The starting design was a 64-residue minibinder with two helices, set against phosphopantetheine adenylyltransferase from Chitinophagales.

Target sequence: MKIAVFPGSFDPITIGHVDLIERGLNIFDQIIVAIGNNTNKKYLFDIEKRKRFIEKIFEGRQGIQIKHYDTLTVDFCKSVNARYILRGLRSGIDFEYEKTIAMLNKNLNPDIETVCLVSRPELSHISSTVVREIIMHNGKINRFVHTKIADDLQNPIF

Starting design: DEEKEEFKKMLEKVEKKLAAFEKQYDDIKKSGGGRPSFMALDMLEHQIDKPEEIIAILESLIKQ

The two are predicted to dock like this:
Amino acid sequence: MKIAVFPGSFDPITIGHVDLIERGLNIFDQIIVAIGNNTNKKYLFDIEKRKRFIEKIFEGRQGIQIKHYDTLTVDFCKSVNARYILRGLRSGIDFEYEKTIAMLNKNLNPDIETVCLVSRPELSHISSTVVREIIMHNGKINRFVHTKIADDLQNPIF
Amino acid sequence: DEEKEEFKKMLEKVEKKLAAFEKQYDDIKKSGGGRPSFMALDMLEHQIDKPEEIIAILESLIKQ
């Protein structure tokens, strides 16, 4: 059984993330969407909201779990019996950082492999940062996020 | 050992880059001269988040 961890802040999850997760299910039997919680970082959405957005998108889907963690990613992988880390590459700058992260993680735990998927060209400009900026300027985010969560993201009650 | 010394050298270099990017990000946020593009903010945020992840891993490797 091939289990991958897909780590990120998901603040919020974007259609770029959704694309990588769906493509990852062609490679792995299960994907654990792992929401990082760094206490030194300010998030637009709290951890429970970020988790709920992802759950709503993947409701009823086989092979997907959603969890959060506050440890090193390789330690989390061990705790959930995952041997793979799934990452996305949007740019050459991403590749240099992801190569370094993968090499260092391999040193921490040689049993864990990093697999990178190259983002689709039409999605490479989409990020949580861009979505957050559009929200703060009262812009429409429908083109950047999954339809199931678009209204929730712009509703201040959620 | 020699491997730990390499990790410490990497750590110092990455911390220096992170501090420079954090200053650049803060300067853009405080600027009265104009709005950064969403793409410029995205690039800077990645150049803060990725080094932060690298630092955490290096600190663990050195601590052993």
């Amino acid at each position: 059984m091939k289990i991958a961890v897909f780590p990120g802040s998901f603040d919020p999850i974007t259609i770029g993330h959704v694309d990588l997760i769906e493509r990852g299910l062609n490679i792995f039997d299960q994907i654990i969407v792992a929401i990082g919680n760094n206490t030194n970082k300010k998030y637009l959405f709290d951890i429970e909201k970020r988790k709920r957005f992802i759950e709503k998108i993947f409701e009823g889907r086989q092979g997907i779990q959603i969890k959060h963690y506050d440890t090193l990613t390789v330690d989390f992988c061990k705790s959930v019996n995952a041997r793979y880390i799934l990452r996305g590459l949007r740019s050459g700058i991403d590749f240099e950082y992801e190569k370094t992260i993968a090499m260092l993680n391999k040193n921490l735990n040689p049993d864990i492999e990093t697999v990178c998927l190259v983002s689709r060209p039409e999605l490479s400009h989409i990020s949580s940062t861009v979505v957050r900026e559009i929200i703060m300027h009262n812009g429409k985010i429908n083109r950047f996020v999954h339809t199931k969560i678009a209204d929730d993201l712009q509703n201040p009650i959620f | 050992d020699e491997e730990k010394e390499e990790f410490k050298k990497m750590l110092e270099k990455v911390e220096k880059k992170l501090a420079a990017f954090e200053k650049q990000y803060d300067d853009i946020k405080k600027s009265g001269g104009g709005r950064p593009s969403f793409m410029a903010l995205d690039m800077l945020e990645h150049q803060i988040d990725k080094p932060e992840e690298i630092i955490a891993i290096l600190e663990s490797l050195i601590k052993q």

The binder's second helix made most of the contacts. Its Ile54, Ile57, Leu58 and Leu61 covered a largely nonpolar stretch of target helix running from Thr100 to Leu108. Its middle lay over the target's Tyr97, among charged residues, and its early turns reached the target's Arg90 and the region from Ser127 to Ile134. The first helix added a few contacts, with the target's Leu104, Asn107 and Glu133.

All structures and effects described here were predicted by a structural model and, though plausible, remain unverified. Each mutant was compared with the baseline, the best design up to that point.

## Mutant 1: Leu61 to Trp

Leu61, near the end of the binder's second helix, rested against the target's Leu104, Asn107 and Leu108. Changing it to Trp was predicted to be severely damaging, and the binder could no longer be placed with confidence. The bulky indole ring probably did not fit where leucine had.

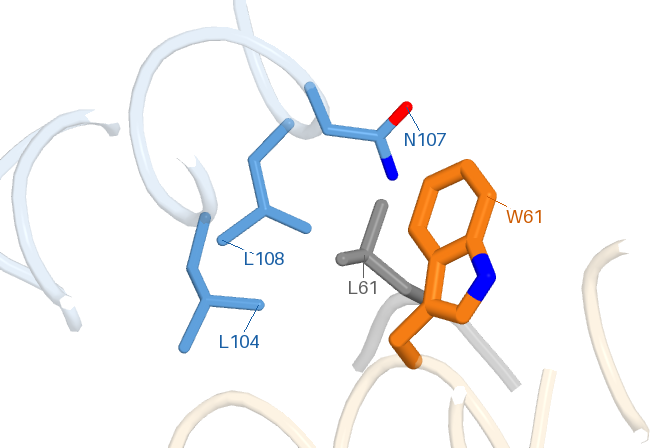
Binder Leu61 to Trp beside the target's Leu104, Asn107 and Leu108, with the old side chain gray, the new one orange and target residues blue. In every panel, a dashed line is a polar contact in that particular model; the description keeps to bonds found in a majority of the models.

## Mutant 2: His46 to Ala and Ile57 to Ala

In the binder's second helix, His46 hydrogen-bonded to the target's Arg90, and Ile57 contacted the target's Leu104 and Leu108. With both cut back to Ala, predicted affinity decreased. Ala46 only grazed Arg90 and Asp94, while Ala57 kept Leu104 but lost Leu108. The binder's Met10 also left Leu104, although its Ile54 gained that contact. Thinner nonpolar packing was a plausible cause, but the two mutations could not be separated.

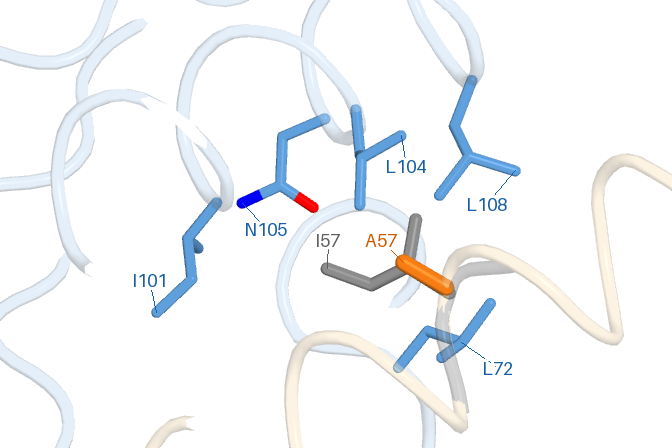
Binder Ile57 to Ala, near the target's Ile101, Leu104 and Leu108.

## Mutant 3: Lys50 to Leu

Lys50, midway along the binder's second helix, lay on the target's Tyr97 and formed a salt bridge with Glu98, close to the like charge of Arg87. Leu here was expected to hurt. It kept the Tyr97 contact but lost the salt bridge, and the binder's Gln47 slipped off Tyr97. A polar partner for Glu98 apparently mattered more than relief from charge repulsion.

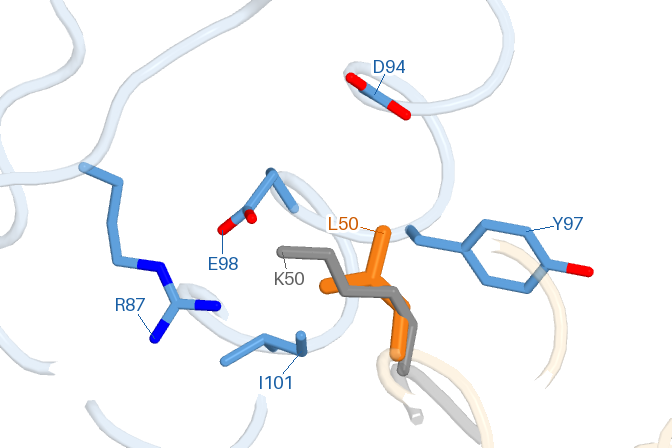
Binder Lys50 to Leu, with the target's Arg87, Tyr97 and Glu98.

## Mutant 4: Phe38 to Met

Early in the second helix, the binder's Phe38 covered the target's Val130, Glu133 and Ile134. Its mutation to Met was predicted to be neutral. Methionine still reached Glu133 and Ile134, suggesting that a flexible nonpolar chain could stand in for the ring.

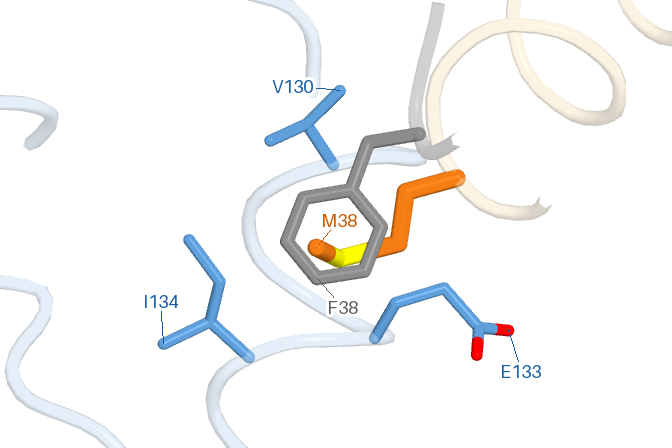
Binder Phe38 to Met, facing the target's Val130, Glu133 and Ile134.

## Mutant 5: Ser60 to Glu

The binder's Ser60, late in the second helix, scarcely reached the target's Leu72 and Leu108. Glu was predicted to be tolerated, with no clear gain. The longer side chain lay against both leucines, but placing a charge beside nonpolar groups may have offset the added contact.

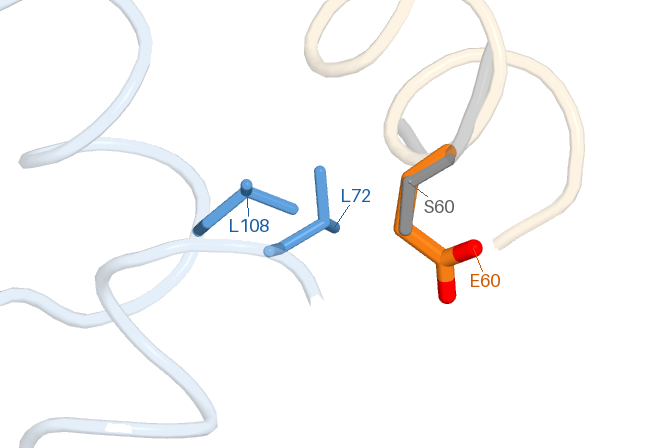
Binder Ser60 to Glu, next to the target's Leu72 and Leu108.

## Mutant 6: Lys29 to His

From the binder's first helix, Lys29 formed a salt bridge with the target's Glu133. Replacing it with His left predicted affinity about the same. Histidine made only glancing contact with Glu133, so the bridge probably contributed little, as is common for ion pairs exposed to water.

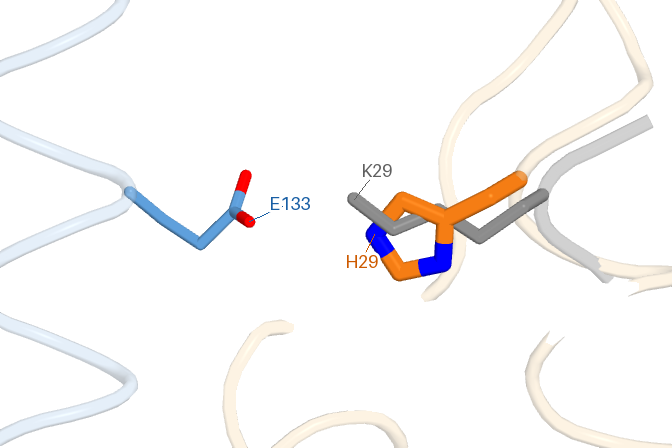
Binder Lys29 to His, with the target's Glu133.

## Mutant 7: Met39 to Leu

Met39, in the binder's second helix, just brushed the target's His125. The change to Leu was expected neither to help nor to hurt. Leucine had no persistent target contact, and there had seemingly been little to lose.

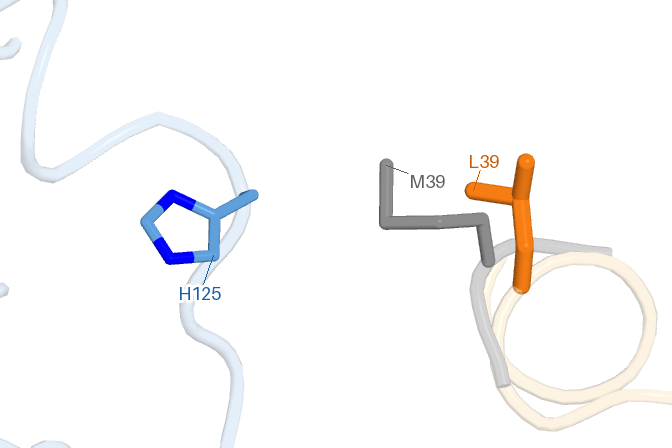
Binder Met39 to Leu, near the target's His125.

## Mutant 8: Met10 to Leu and Ile57 to Val

The binder's Met10, in the first helix, and Ile57, in the second, both touched the target's Leu104, and Ile57 also met Leu108. Mutating them to Leu and Val, respectively, was predicted to be deleterious. Leu10 lost steady contact with the target, while the smaller Val57 retained both partners. As in mutant 2, shorter side chains may have loosened the packing around Leu104, though either mutation could have been responsible.

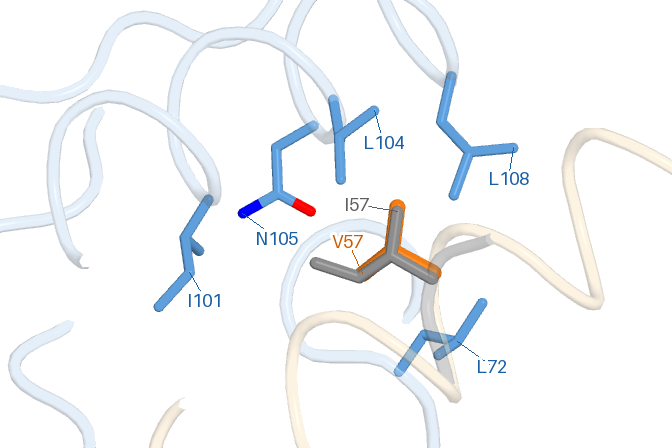
Binder Ile57 to Val, near the target's Ile101, Leu104 and Leu108.

## Mutant 9: His46 to Ser

The binder's His46, hydrogen-bonded to the target's Arg90, was changed to Ser. Predicted affinity increased, and this mutant became the baseline. Ser46 gave up the hydrogen bond and only skimmed the target's Asp94, so the contacts did not explain the gain. A small residue may simply have been easier to accommodate. If so, the decline in mutant 2 more likely came from Ala57 than from Ala46.

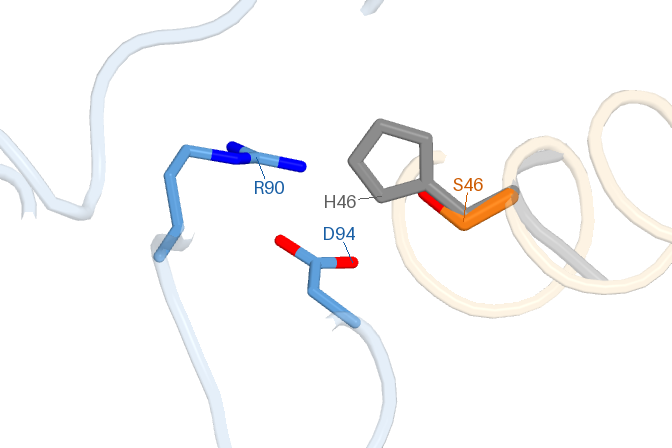
Binder His46 to Ser, with the target's Arg90 and Asp94.

## Mutant 10: Glu45 to Gln

The neighboring binder residue, Glu45, leaned on and hydrogen-bonded to the target's Thr129 and formed a salt bridge with Arg132. Gln, similar in shape but uncharged, was predicted to be advantageous and joined Ser46 in the baseline. It kept only the packing against Thr129, while the binder's Lys50 gained contact with the target's Asp94. Why losing two polar interactions should be favorable was unclear.

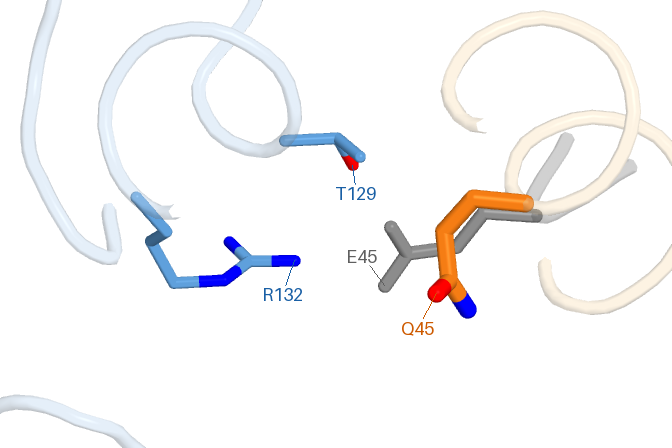
Binder Glu45 to Gln, beside the target's Thr129 and Arg132.

## Mutant 11: Asp49 to Glu and Pro51 to Phe

In the middle of the binder's second helix, Asp49 paired with the target's loop residue Lys41, and Pro51 sat against the target's Tyr97. Changing them to Glu and Phe, respectively, was predicted to be beneficial, and both mutations were carried forward.

Glu49 kept the salt bridge and Phe51 stayed on Tyr97. The binder's Lys50 gained contact with the target's Ile101, while its Gln47 lost one with Ile93. Phenylalanine offers a broad aromatic surface and, unlike proline, can donate a backbone hydrogen bond within a helix. Either property might have helped, but this pair alone could not assign the credit.

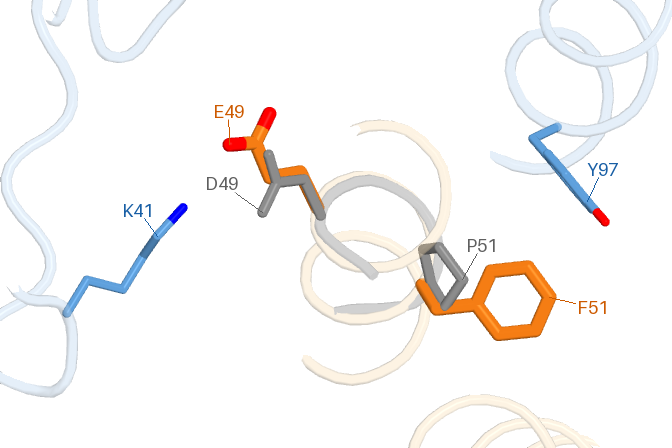
Binder Pro51 to Phe and Asp49 to Glu, with the target's Tyr97 and Lys41.

## Mutant 12: Lys50 to Tyr

The binder's Lys50 now touched the target's Asp94, Tyr97 and Ile101, still paired with Glu98 and still near Arg87. With Tyr in its place, predicted affinity held roughly steady. Tyrosine kept those three packing partners, also lay against Glu98, and hydrogen-bonded to Asp94 and Glu98. The binder's Gln47 gained a hydrogen bond to Tyr97. Unlike the earlier leucine, tyrosine gave Glu98 a polar partner, which probably compensated for the lost salt bridge.

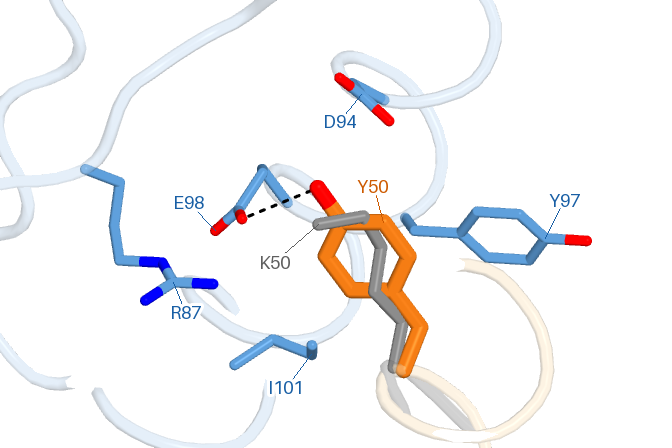
Binder Lys50 to Tyr, among the target's Asp94, Tyr97, Glu98 and Ile101.

## Mutant 13: Glu3 to Lys and Lys50 to His

Glu3, at the start of the binder's first helix, hydrogen-bonded to the target's Asn107. It became Lys, while the binder's Lys50, the partner of Glu98, became His. The pair was predicted to be neutral. Lys3 hardly reached Asn107, whereas His50 contacted Tyr97, Glu98 and Ile101 and hydrogen-bonded to Glu98. Unless opposing effects canceled, the bond to Asn107 was dispensable and a hydrogen bond to Glu98 again sufficed.

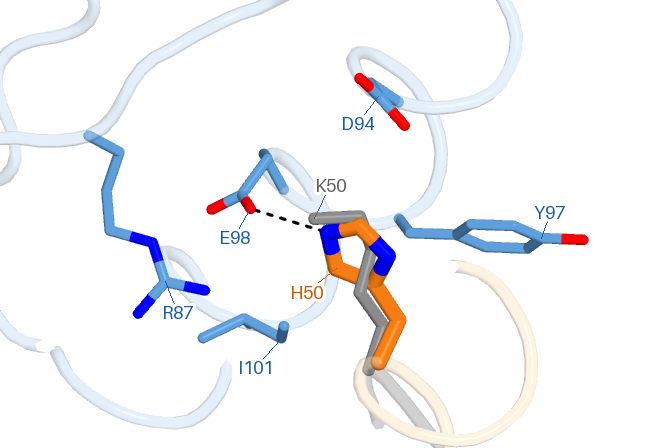
Binder Lys50 to His, with the target's Tyr97, Glu98 and Ile101.

## Mutant 14: Gln45 to Glu

The binder's Gln45, resting on the target's Thr129, was returned to Glu. The reversal was expected to make little difference, and Gln stayed in the baseline. The hydrogen bond to Thr129 and the salt bridge with Arg132 both reappeared. The advantage of Gln in mutant 10 may therefore have depended on the surrounding residues, or been less secure than it looked.

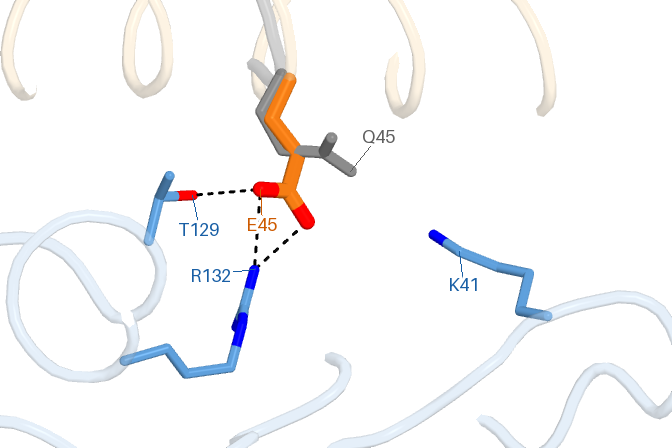
Binder Gln45 to Glu, near the target's Thr129 and Arg132.

## Mutant 15: Gln47 to Glu

Gln47, in the binder's second helix, lay against the target's Tyr97. Glu was predicted to be tolerated without improving on the baseline. It kept that contact and added a hydrogen bond to Tyr97, whose value may have been balanced by the cost of drawing a charged group away from water.

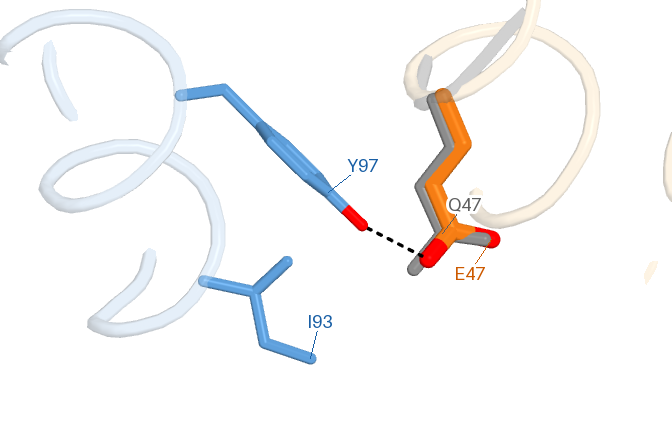
Binder Gln47 to Glu, beside the target's Ile93 and Tyr97.

## Mutant 16: Asp42 to His and Leu58 to Pro

The binder's Asp42 formed a salt bridge with the target's Arg90, hydrogen-bonded to Ser127 and touched Val130. Farther along the same helix, Leu58 met the target's Leu104. When they became His and Pro, respectively, predicted affinity decreased sharply, and no reliable binding arrangement emerged. Histidine removed the negative charge facing Arg90, and proline could have distorted the helix over the nonpolar patch. Their separate shares were unknown.

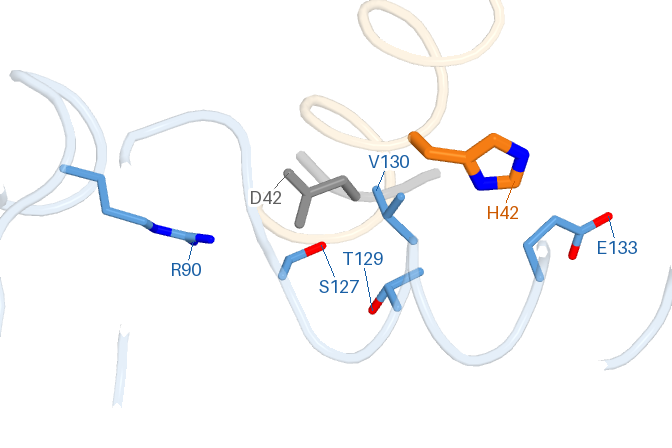
Binder Asp42 to His, with the target's Arg90, Ser127 and Val130.

## Mutant 17: Lys17 to Arg

Lys17, in the binder's first helix, had no lasting contact with the target. Arg at this position was predicted to be neutral. It too stayed clear of the target, so one positive side chain presumably served as well as the other.

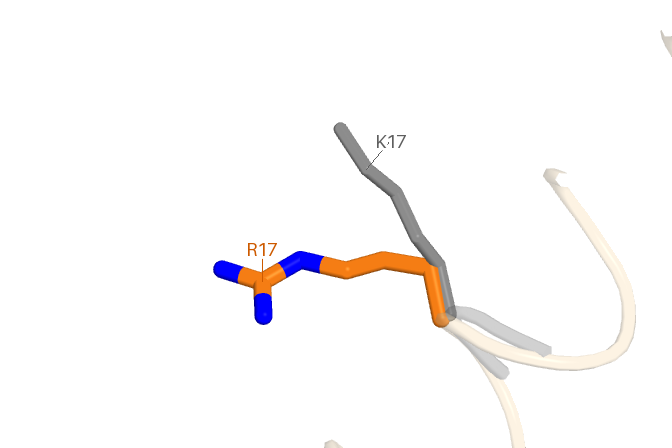
Binder Lys17 to Arg, with no target residue close enough to be drawn.

## Mutant 18: Asp42 to Ser

The binder's Asp42, which engaged the target's Arg90, Ser127 and Val130, was next changed alone, to Ser. This was expected to hurt. Serine kept the hydrogen bond to Ser127 and touched Thr129, and the binder's Met39 settled against His125, but the Arg90 and Val130 contacts were gone. The missing salt bridge was the likeliest cause, consistent with the result for the mutant carrying His42.

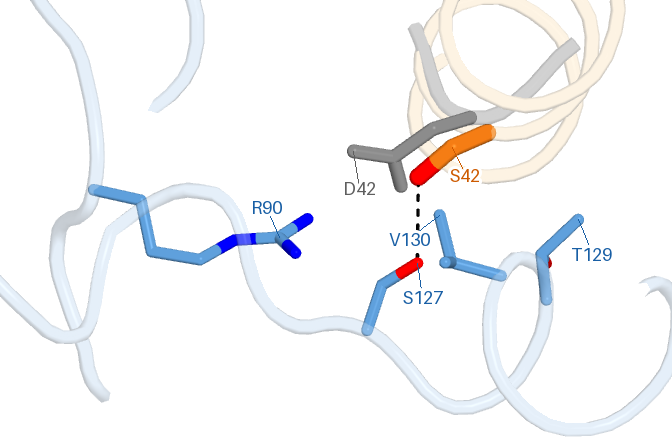
Binder Asp42 to Ser, among the target's Arg90, Ser127, Thr129 and Val130.

## Mutant 19: Glu49 to Asp and Lys50 to Tyr

The binder's Glu49 and Lys50 formed salt bridges with the target's Lys41 and Glu98, respectively. Returning the first to Asp and changing the second to Tyr left predicted affinity essentially unchanged. Asp49 still paired with Lys41, and Tyr50 repeated its contacts from mutant 12. Since Tyr50 alone had also been neutral, the two acids seemed interchangeable at position 49, pointing indirectly to Phe51 as the source of the gain in mutant 11.

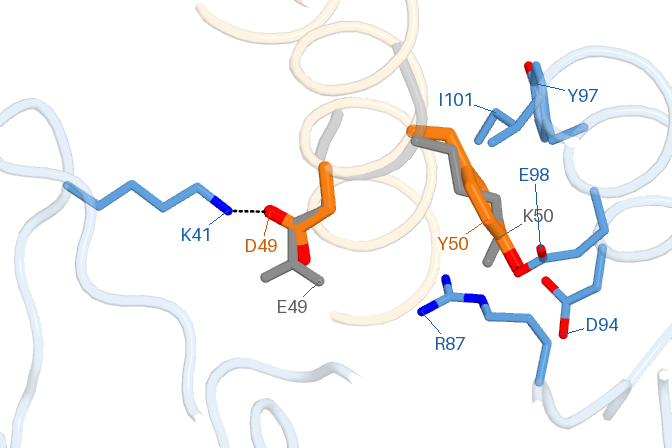
Binder Lys50 to Tyr and Glu49 to Asp, with the target's Lys41, Asp94, Tyr97 and Glu98.

## The resulting design and what the target wants

The best design was mutant 11, which carried Glu45 to Gln, His46 to Ser, Asp49 to Glu and Pro51 to Phe. Its interface was modelled with confidence, and its predicted affinity was far higher than that of the starting design.

Final design: DEEKEEFKKMLEKVEKKLAAFEKQYDDIKKSGGGRPSFMALDMLQSQIEKFEEIIAILESLIKQ

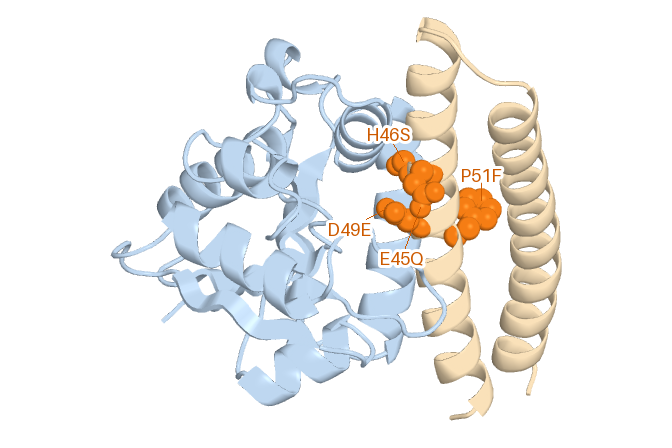
The whole final complex, with the target pale blue, the binder pale orange and the side chains that differ from the start as orange spheres.

The predictions favored an unbroken second helix with aliphatic side chains at binder positions 54, 57, 58 and 61, covering the target's Ile101, Leu104 and Leu108 with support from the binder's Met10. At position 42 they favored Asp, facing the target's Arg90 and Ser127. At position 50, Lys, Tyr or His served, each able to lie on Tyr97 and make a polar contact with Glu98. Small, polar Ser was preferred to His at 46, and Phe probably to Pro at 51. Either acid at 49 could pair with the target's Lys41, Phe or Met suited 38, and the case for Gln at 45 was uncertain.

The predictions argued against Trp at 61, Leu at 50 and loss of the acid at 42. On the evidence of paired mutations only, they also discouraged Pro at 58 and shorter side chains at 10 and 57. Extra contacts from positions 47 and 60 brought no clear predicted benefit.